Interviewer: The target is a PTS EIIB type-3 domain-containing protein from Bacillota.

Target sequence: MLKIILVCNNGMSTAMMAKKMNEKSDGYCYVEAYGDGDFMNYLEGCDLILVGPQIRHEIPRIKKFVDASVPVVSMNPSHYGLMNAKGVIDDVKKIMKERK

Starting binder: SDEAKLRILEEILTKHRGKKREIFAVQLDASEAELDRIVDPHAREVRRDFRQVLASGRDADLTTEQDVTDEIFWLIGQARDRILRRYSQ

Predicted complex (target, then binder):
């Protein structure tokens, strides 16, 4: 089971996305959402960091908190806009597959 | 052109009206009459915000159709958060 940290700015849509991803994960992943000031305290065992669209410019800074092997990626805006949790999970699966 | 970008906006708003309505229905437990009073203002806010992006020249970074589409979806989510915050009061 992948541990995903969703870094957000406390937007309601990103909180709803994390909840929906957990509901639809079917045992593939576990998602915890944290603010930009808090996420670094929860990185133990983190497999991927997912970044909300509104703070994607912070990705270079966020990468400094994890080993280079941990992907740090922004959420696809269409999935954010349409609340498409399955689409986000599918994107994560592609990313983790391409690492091999 | 601005006209082409505005056409993309209207296509997205039309194509996804049903999905937008469904998101609000689930989150707010709203009646059909309440949804009618939410979905149209949401679309108007997105149109206003996107026209403001065009008028300000901030669309200079939106060089591809995908860039334009991404911005519109971001504005859709931003307008949704504003509306949902209103209802959480």

Designer: All structures and effects on binding here are computed predictions, not laboratory measurements.

Interviewer: Does Arg80 to Tyr give the starting binder better affinity?

Designer: No, predicted affinity is poorer. Arg80, on the binder's third helix, hydrogen-bonds to target Ser13 and the backbone of target Tyr80 and Gly81. Tyrosine keeps only the Gly81 bond and leans on target Met83, which apparently cannot replace arginine's spread of hydrogen-bond donors.

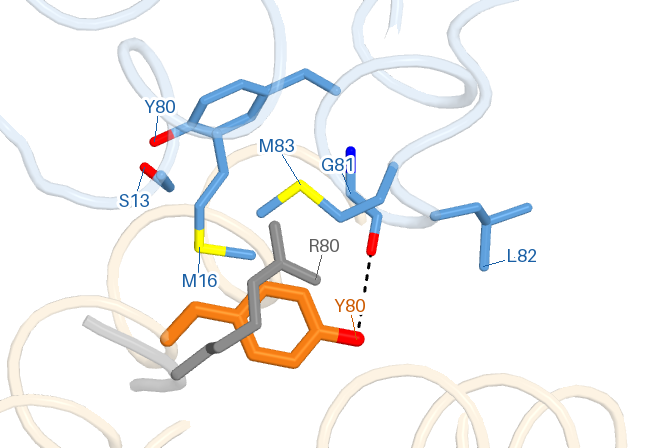
Arg80 to Tyr, with the old side chain gray, the new one orange, and target residues including Ser13, Tyr80 and Gly81 blue. In every panel, a dashed line is a polar contact in that particular model; some don't hold up in repeat predictions, and the text doesn't count them.

Interviewer: Should His16 to Phe go into the affinity-maturation round?

Designer: No; it is predicted to undermine binding. Either ring at this first-helix position rests against target Leu82, so the contacts don't explain the loss.

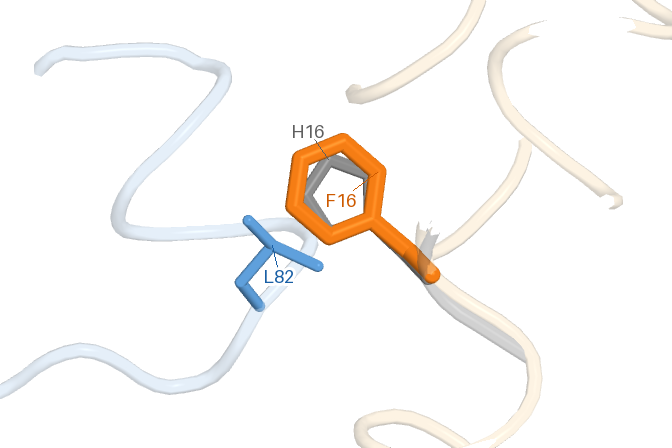
His16 to Phe beside target Leu82.

Interviewer: What does His42 to Phe do to affinity?

Designer: It lowers it in the model. Neither residue, on the second helix, makes steady contact with the target, so the cause is unclear.

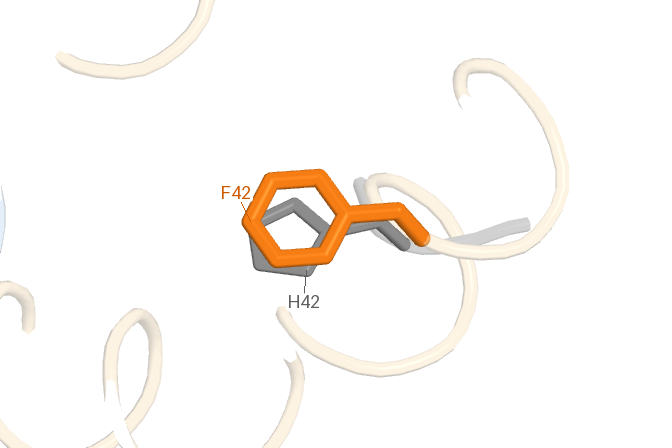
His42 to Phe, with no target residue close enough to draw.

Interviewer: Does Arg80 to Asn bind better than the running best?

Designer: No, its computed affinity is poorer. Asparagine bonds to the backbone of target Gly81 but loses target Ser13 and Tyr80. It is polar, yet probably too short to bridge them.

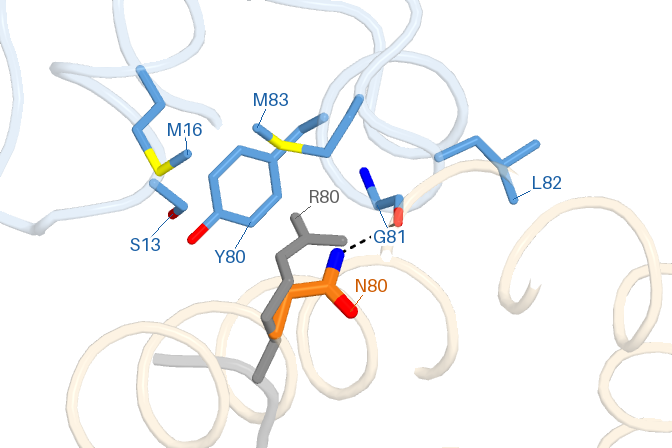
Arg80 to Asn near target Ser13, Tyr80 and Gly81.

Interviewer: Should Arg80 to Leu go forward?

Designer: No; it is expected to weaken binding. Leucine's side chain cannot hydrogen-bond and only grazes target Met83. The binder's neighbouring Asp81 also loses a bond to target Ser13, suggesting a wider disturbance of this polar network.

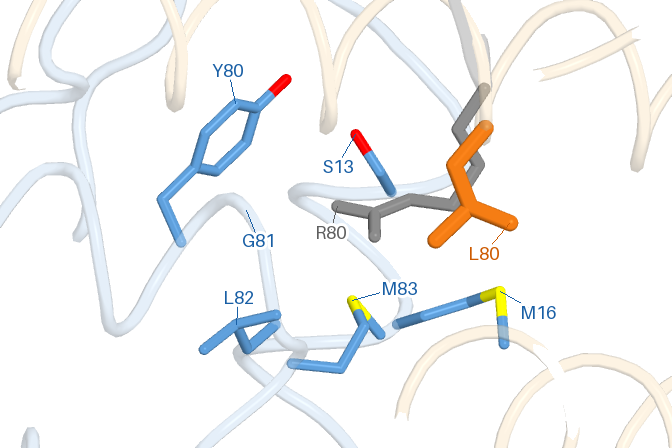
Arg80 to Leu near target Ser13, Gly81 and Met83.

Interviewer: What does Arg85 to Lys do to affinity?

Designer: Nothing meaningful; predicted affinity holds steady. On the third helix, arginine lies against target Met12, which lysine merely brushes. Binder Trp74 meanwhile trades target Gln54 for Arg56 and Pro77, perhaps compensating. The start remains the running best.

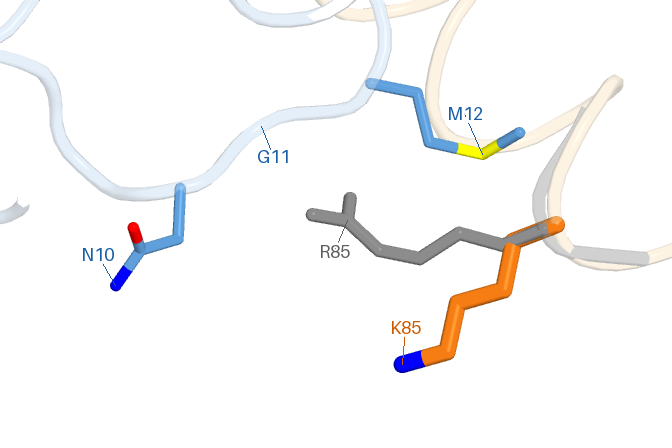
Arg85 to Lys beside target Asn10, Gly11 and Met12.

Interviewer: Does Lys19 to Arg together with Gln27 to Met give better affinity?

Designer: No, predicted affinity is far poorer. In the running best, these first-helix residues meet target Leu82 and Met16, respectively. The mutant cannot be placed reliably on the target, so its contacts are unknown, and neither edit can be blamed alone.

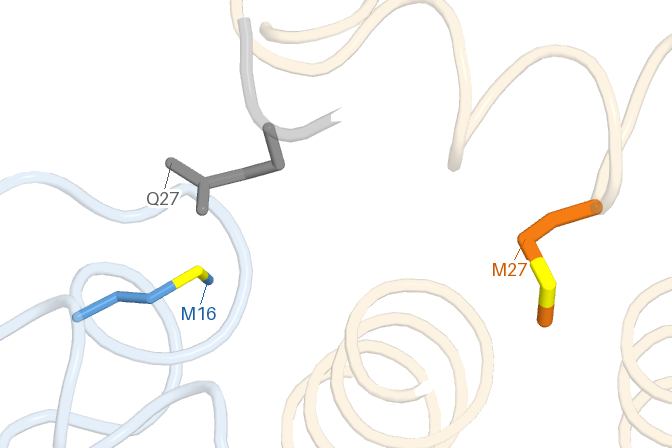
Gln27 to Met near target Met16, with the mutant laid onto the earlier design's pose.

Interviewer: Should Lys19 to Arg paired with Val26 to Glu go into the maturation round?

Designer: Yes; the pair is predicted to boost binding. Arg19 keeps lysine's contact with target Leu82 and adds hydrogen bonds to the backbone of Leu82 and Met83. Further along the first helix, where valine had no lasting contact, Glu26 forms a salt bridge with target Lys20. Either edit could be responsible, and both enter the running best. Since Arg19 is tolerated here, Met27 becomes the likelier culprit in the previous mutant.

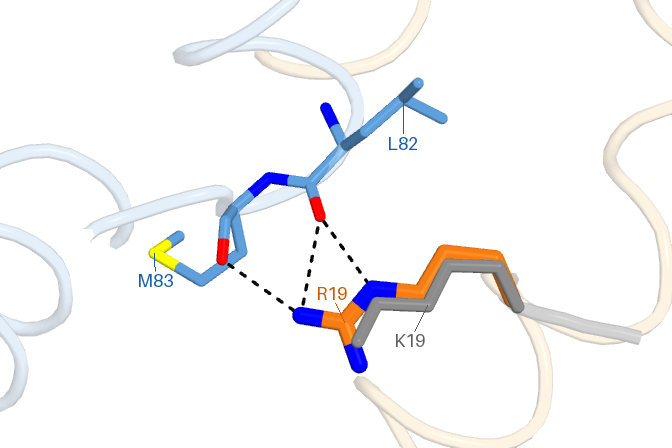
Lys19 to Arg beside target Leu82 and Met83.

Interviewer: What does Trp74 to Ile do to affinity?

Designer: It raises the computed affinity. On the third helix, isoleucine keeps tryptophan's contacts with target Pro53 and Gln54 and adds target Pro77. A compact, branched side chain may fit better between the prolines. Ile74 is carried forward.

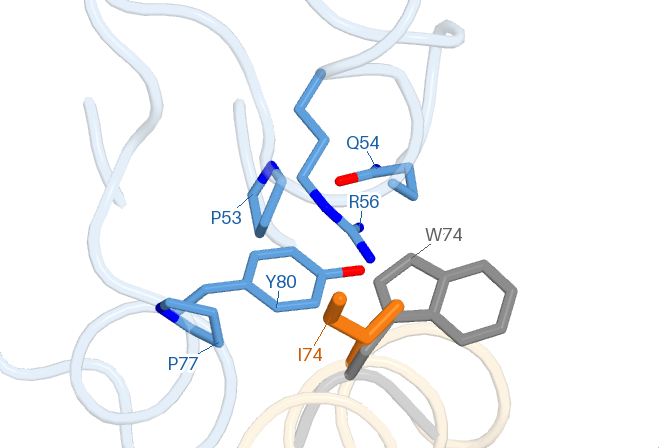
Trp74 to Ile among target Pro53, Gln54 and Pro77.

Interviewer: Does Ser88 to Ala improve on that running best?

Designer: No, predicted affinity is about equal. Neither residue holds a target contact from this end of the third helix, so the hydroxyl seems dispensable. Ser88 stays.

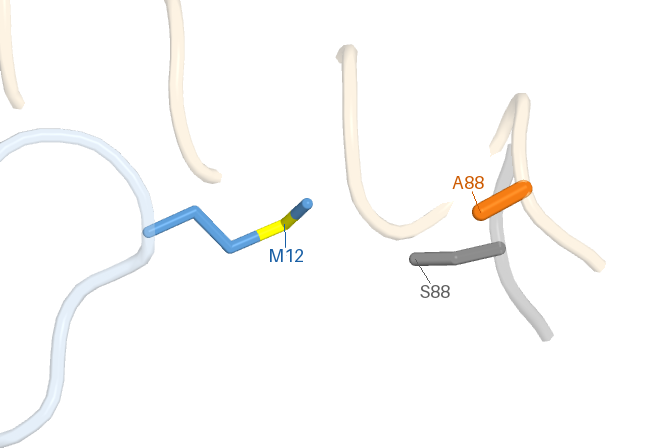
Ser88 to Ala, shown with target Met12.

Interviewer: Should Arg19 to Val be taken forward?

Designer: No; it undermines binding in the model. Valine still sits against target Leu82 but loses the bonds to the backbone of Leu82 and Met83. That suggests arginine's polar tip contributes something that packing alone cannot.

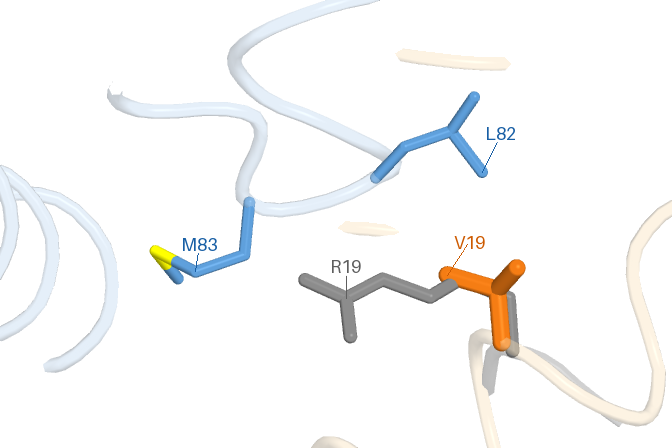
Arg19 to Val beside target Leu82 and Met83.

Interviewer: How does Arg80 to His affect affinity?

Designer: It is predicted to lower it. Histidine just skims target Ser13 and makes none of arginine's hydrogen bonds, while binder Asp81 loses its bond to the backbone of target Met12. A new bond from binder Lys20 to the backbone of target Gly81 apparently cannot make up for that.

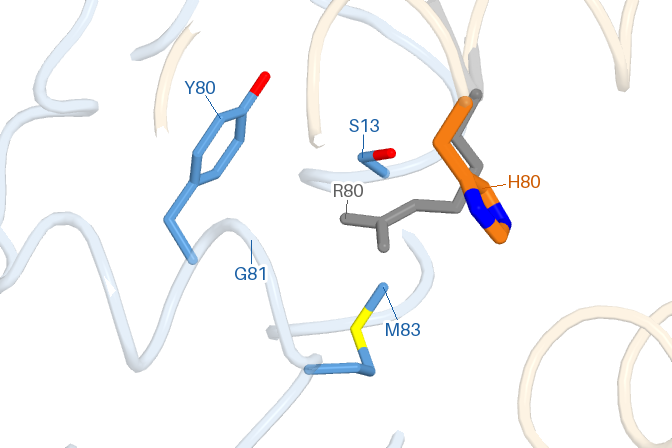
Arg80 to His near target Ser13, Tyr80 and Gly81.

Interviewer: Does Gln78 to Asn give better affinity than the running best has?

Designer: No, computed affinity is about the same. Glutamine, on the third helix, lightly touches target Gln54 and Tyr80, whereas asparagine hydrogen-bonds to both. Those bonds may only repay the cost of shedding water. Gln78 stays.

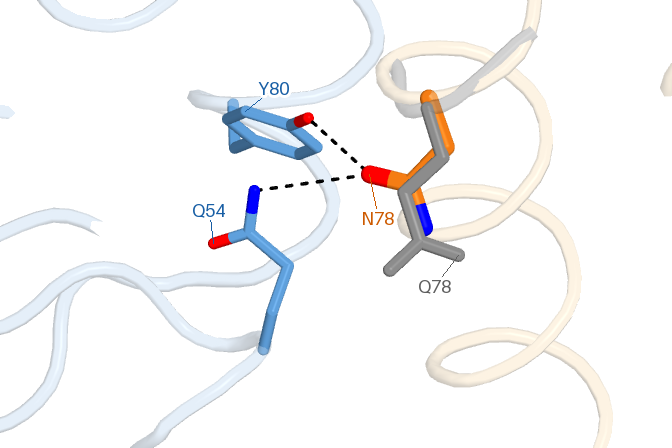
Gln78 to Asn beside target Gln54 and Tyr80.

Interviewer: Should Gly77 to Tyr go into the round?

Designer: No; it is expected to hurt binding. This third-helix glycine makes faint contact with target Ser13, Tyr80 and Gly81. Tyrosine presses against target Asn10, Pro53, Tyr80 and Gly81, but binder Asp81 loses its bond to the backbone of target Met12. The ring may crowd a spot where the helix needs to lie close.

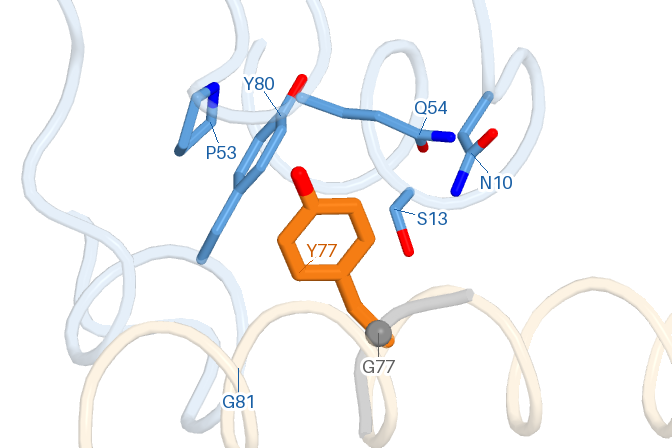
Gly77 to Tyr among target Asn10, Pro53, Tyr80 and Gly81.

Interviewer: What does Phe73 to Glu do to affinity?

Designer: Predicted affinity falls. From the third helix, phenylalanine covers target Pro77, Ser78, Gly81 and Leu82. Glutamate loses Leu82, as does binder Ile23, and binder Arg19 comes near the like charge of target Lys20. A carboxylate probably suits this largely nonpolar patch poorly.

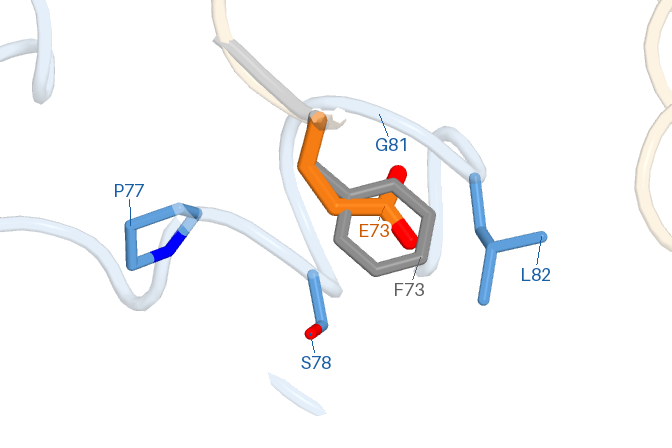
Phe73 to Glu beside target Pro77, Ser78, Gly81 and Leu82.

Interviewer: Does Ile23 to Phe with Ile74 to Val improve affinity?

Designer: No, modelled affinity is poorer. On the first helix, Phe23 keeps target Met83 but exchanges Leu82 for Met16. Val74 keeps target Pro53 and loses Gln54 and Pro77. The binder also loses Glu26's salt bridge and Arg19's bond to target Met83. Extra bulk at one site, less at the other, or both could be responsible.

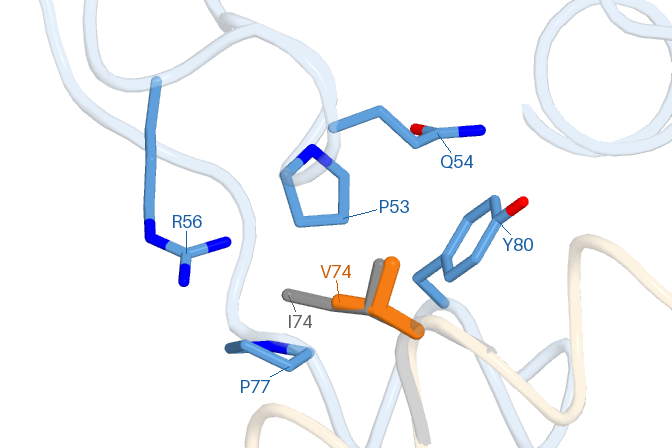
Ile74 to Val near target Pro53, Gln54 and Pro77.

Interviewer: Should the binder's Lys20 to Phe go forward?

Designer: Yes; it is predicted to strengthen binding, and it joins the running best. Lysine at this first-helix position has no steady target contact, and phenylalanine only grazes target Gly81 and Leu82. It may shelter the edge of that patch, but such light contact doesn't fully explain the gain.

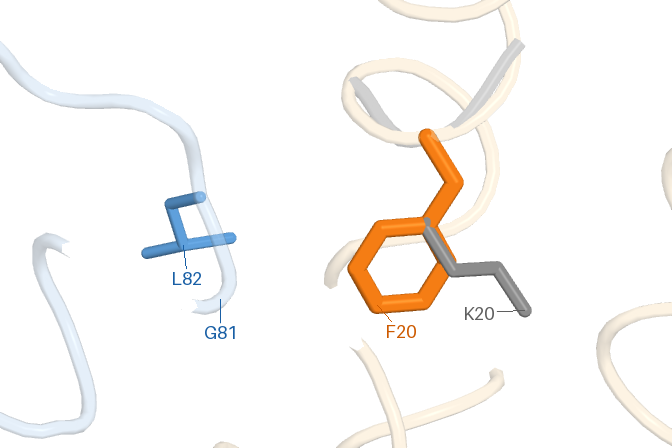
Binder Lys20 to Phe near target Gly81 and Leu82.

Interviewer: What does Phe73 to Met do to affinity?

Designer: Nothing meaningful in the prediction. Methionine covers target Pro77, Ser78, Gly81 and Leu82 just as phenylalanine does, so an aromatic ring seems unnecessary. Phe73 stays.

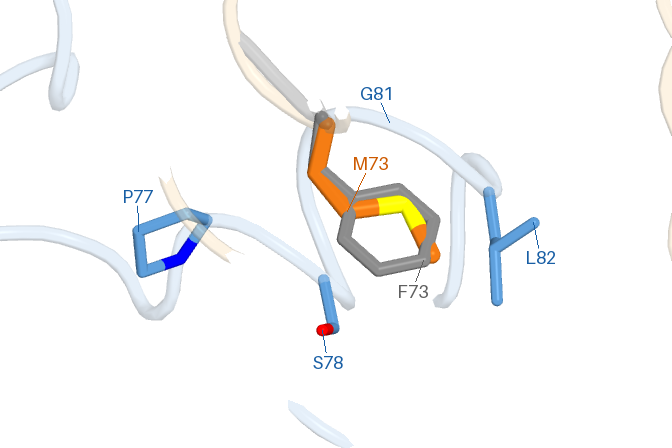
Phe73 to Met beside target Pro77, Ser78, Gly81 and Leu82.

Interviewer: Does Phe73 to Leu give better affinity than the running best has?

Designer: No, expected affinity is about equal, so Phe73 remains. Leucine gives up target Gly81 but holds Pro77, Ser78 and Leu82. Taken with glutamate and methionine, this suggests the position needs a hydrophobic side chain that reaches Leu82.

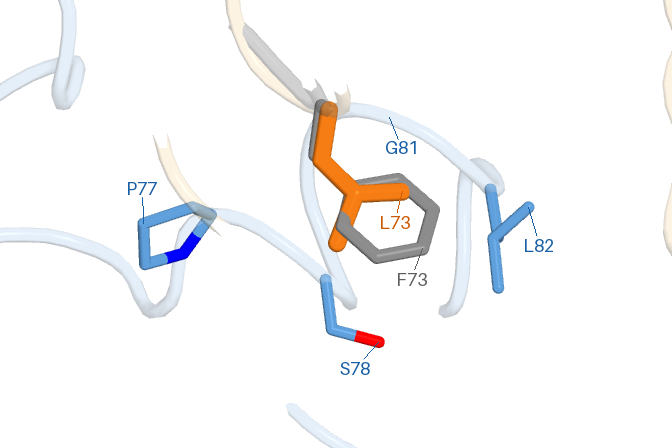
Phe73 to Leu near target Pro77, Ser78, Gly81 and Leu82.

Interviewer: Which design is best overall?

Designer: The one carrying Lys19 to Arg, Lys20 to Phe, Val26 to Glu and Trp74 to Ile. It is predicted to bind far better than the start, with a confidently modelled interface.

Its sequence: SDEAKLRILEEILTKHRGRFREIFAEQLDASEAELDRIVDPHAREVRRDFRQVLASGRDADLTTEQDVTDEIFILIGQARDRILRRYSQ

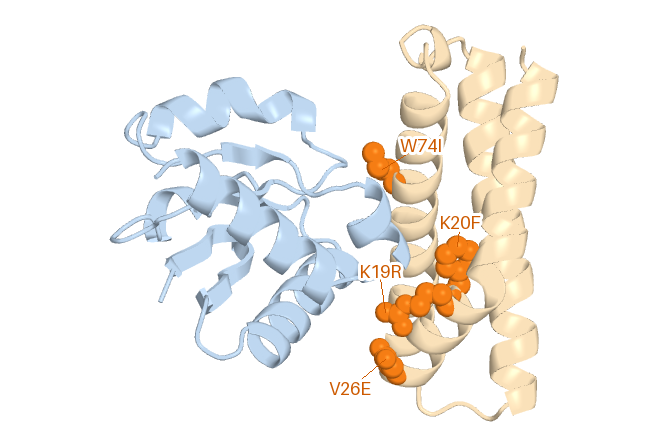
The whole final complex, with the target pale blue, the binder pale orange and side chains that differ from the start as orange spheres.

Interviewer: What does this target want from a binder?

Designer: The predictions favor hydrogen bonds to its backbone, surrounded by hydrophobic packing from the binder's first and third helices. Binder Arg80 bridges target Ser13, Tyr80 and Gly81, and Tyr, Asn, Leu and His all fall short there. Beside it, Asp81 bonds to target Met12 and Ser13. On the first helix, Arg19 and Glu26 are favored together, reaching the backbone of target Leu82 and Met83 and the charge of target Lys20.

For packing, the predictions favor Ile at binder position 74, Phe at 20, and Phe, Met or Leu at 73. They favor keeping binder His16, His42 and the small Gly77, and probably Ile23 and Gln27, though those two change only in paired edits. They argue against a negative charge at 73, a bulky ring at 77, and trading the hydrogen bonds of Arg19 or Arg80 for nonpolar contact.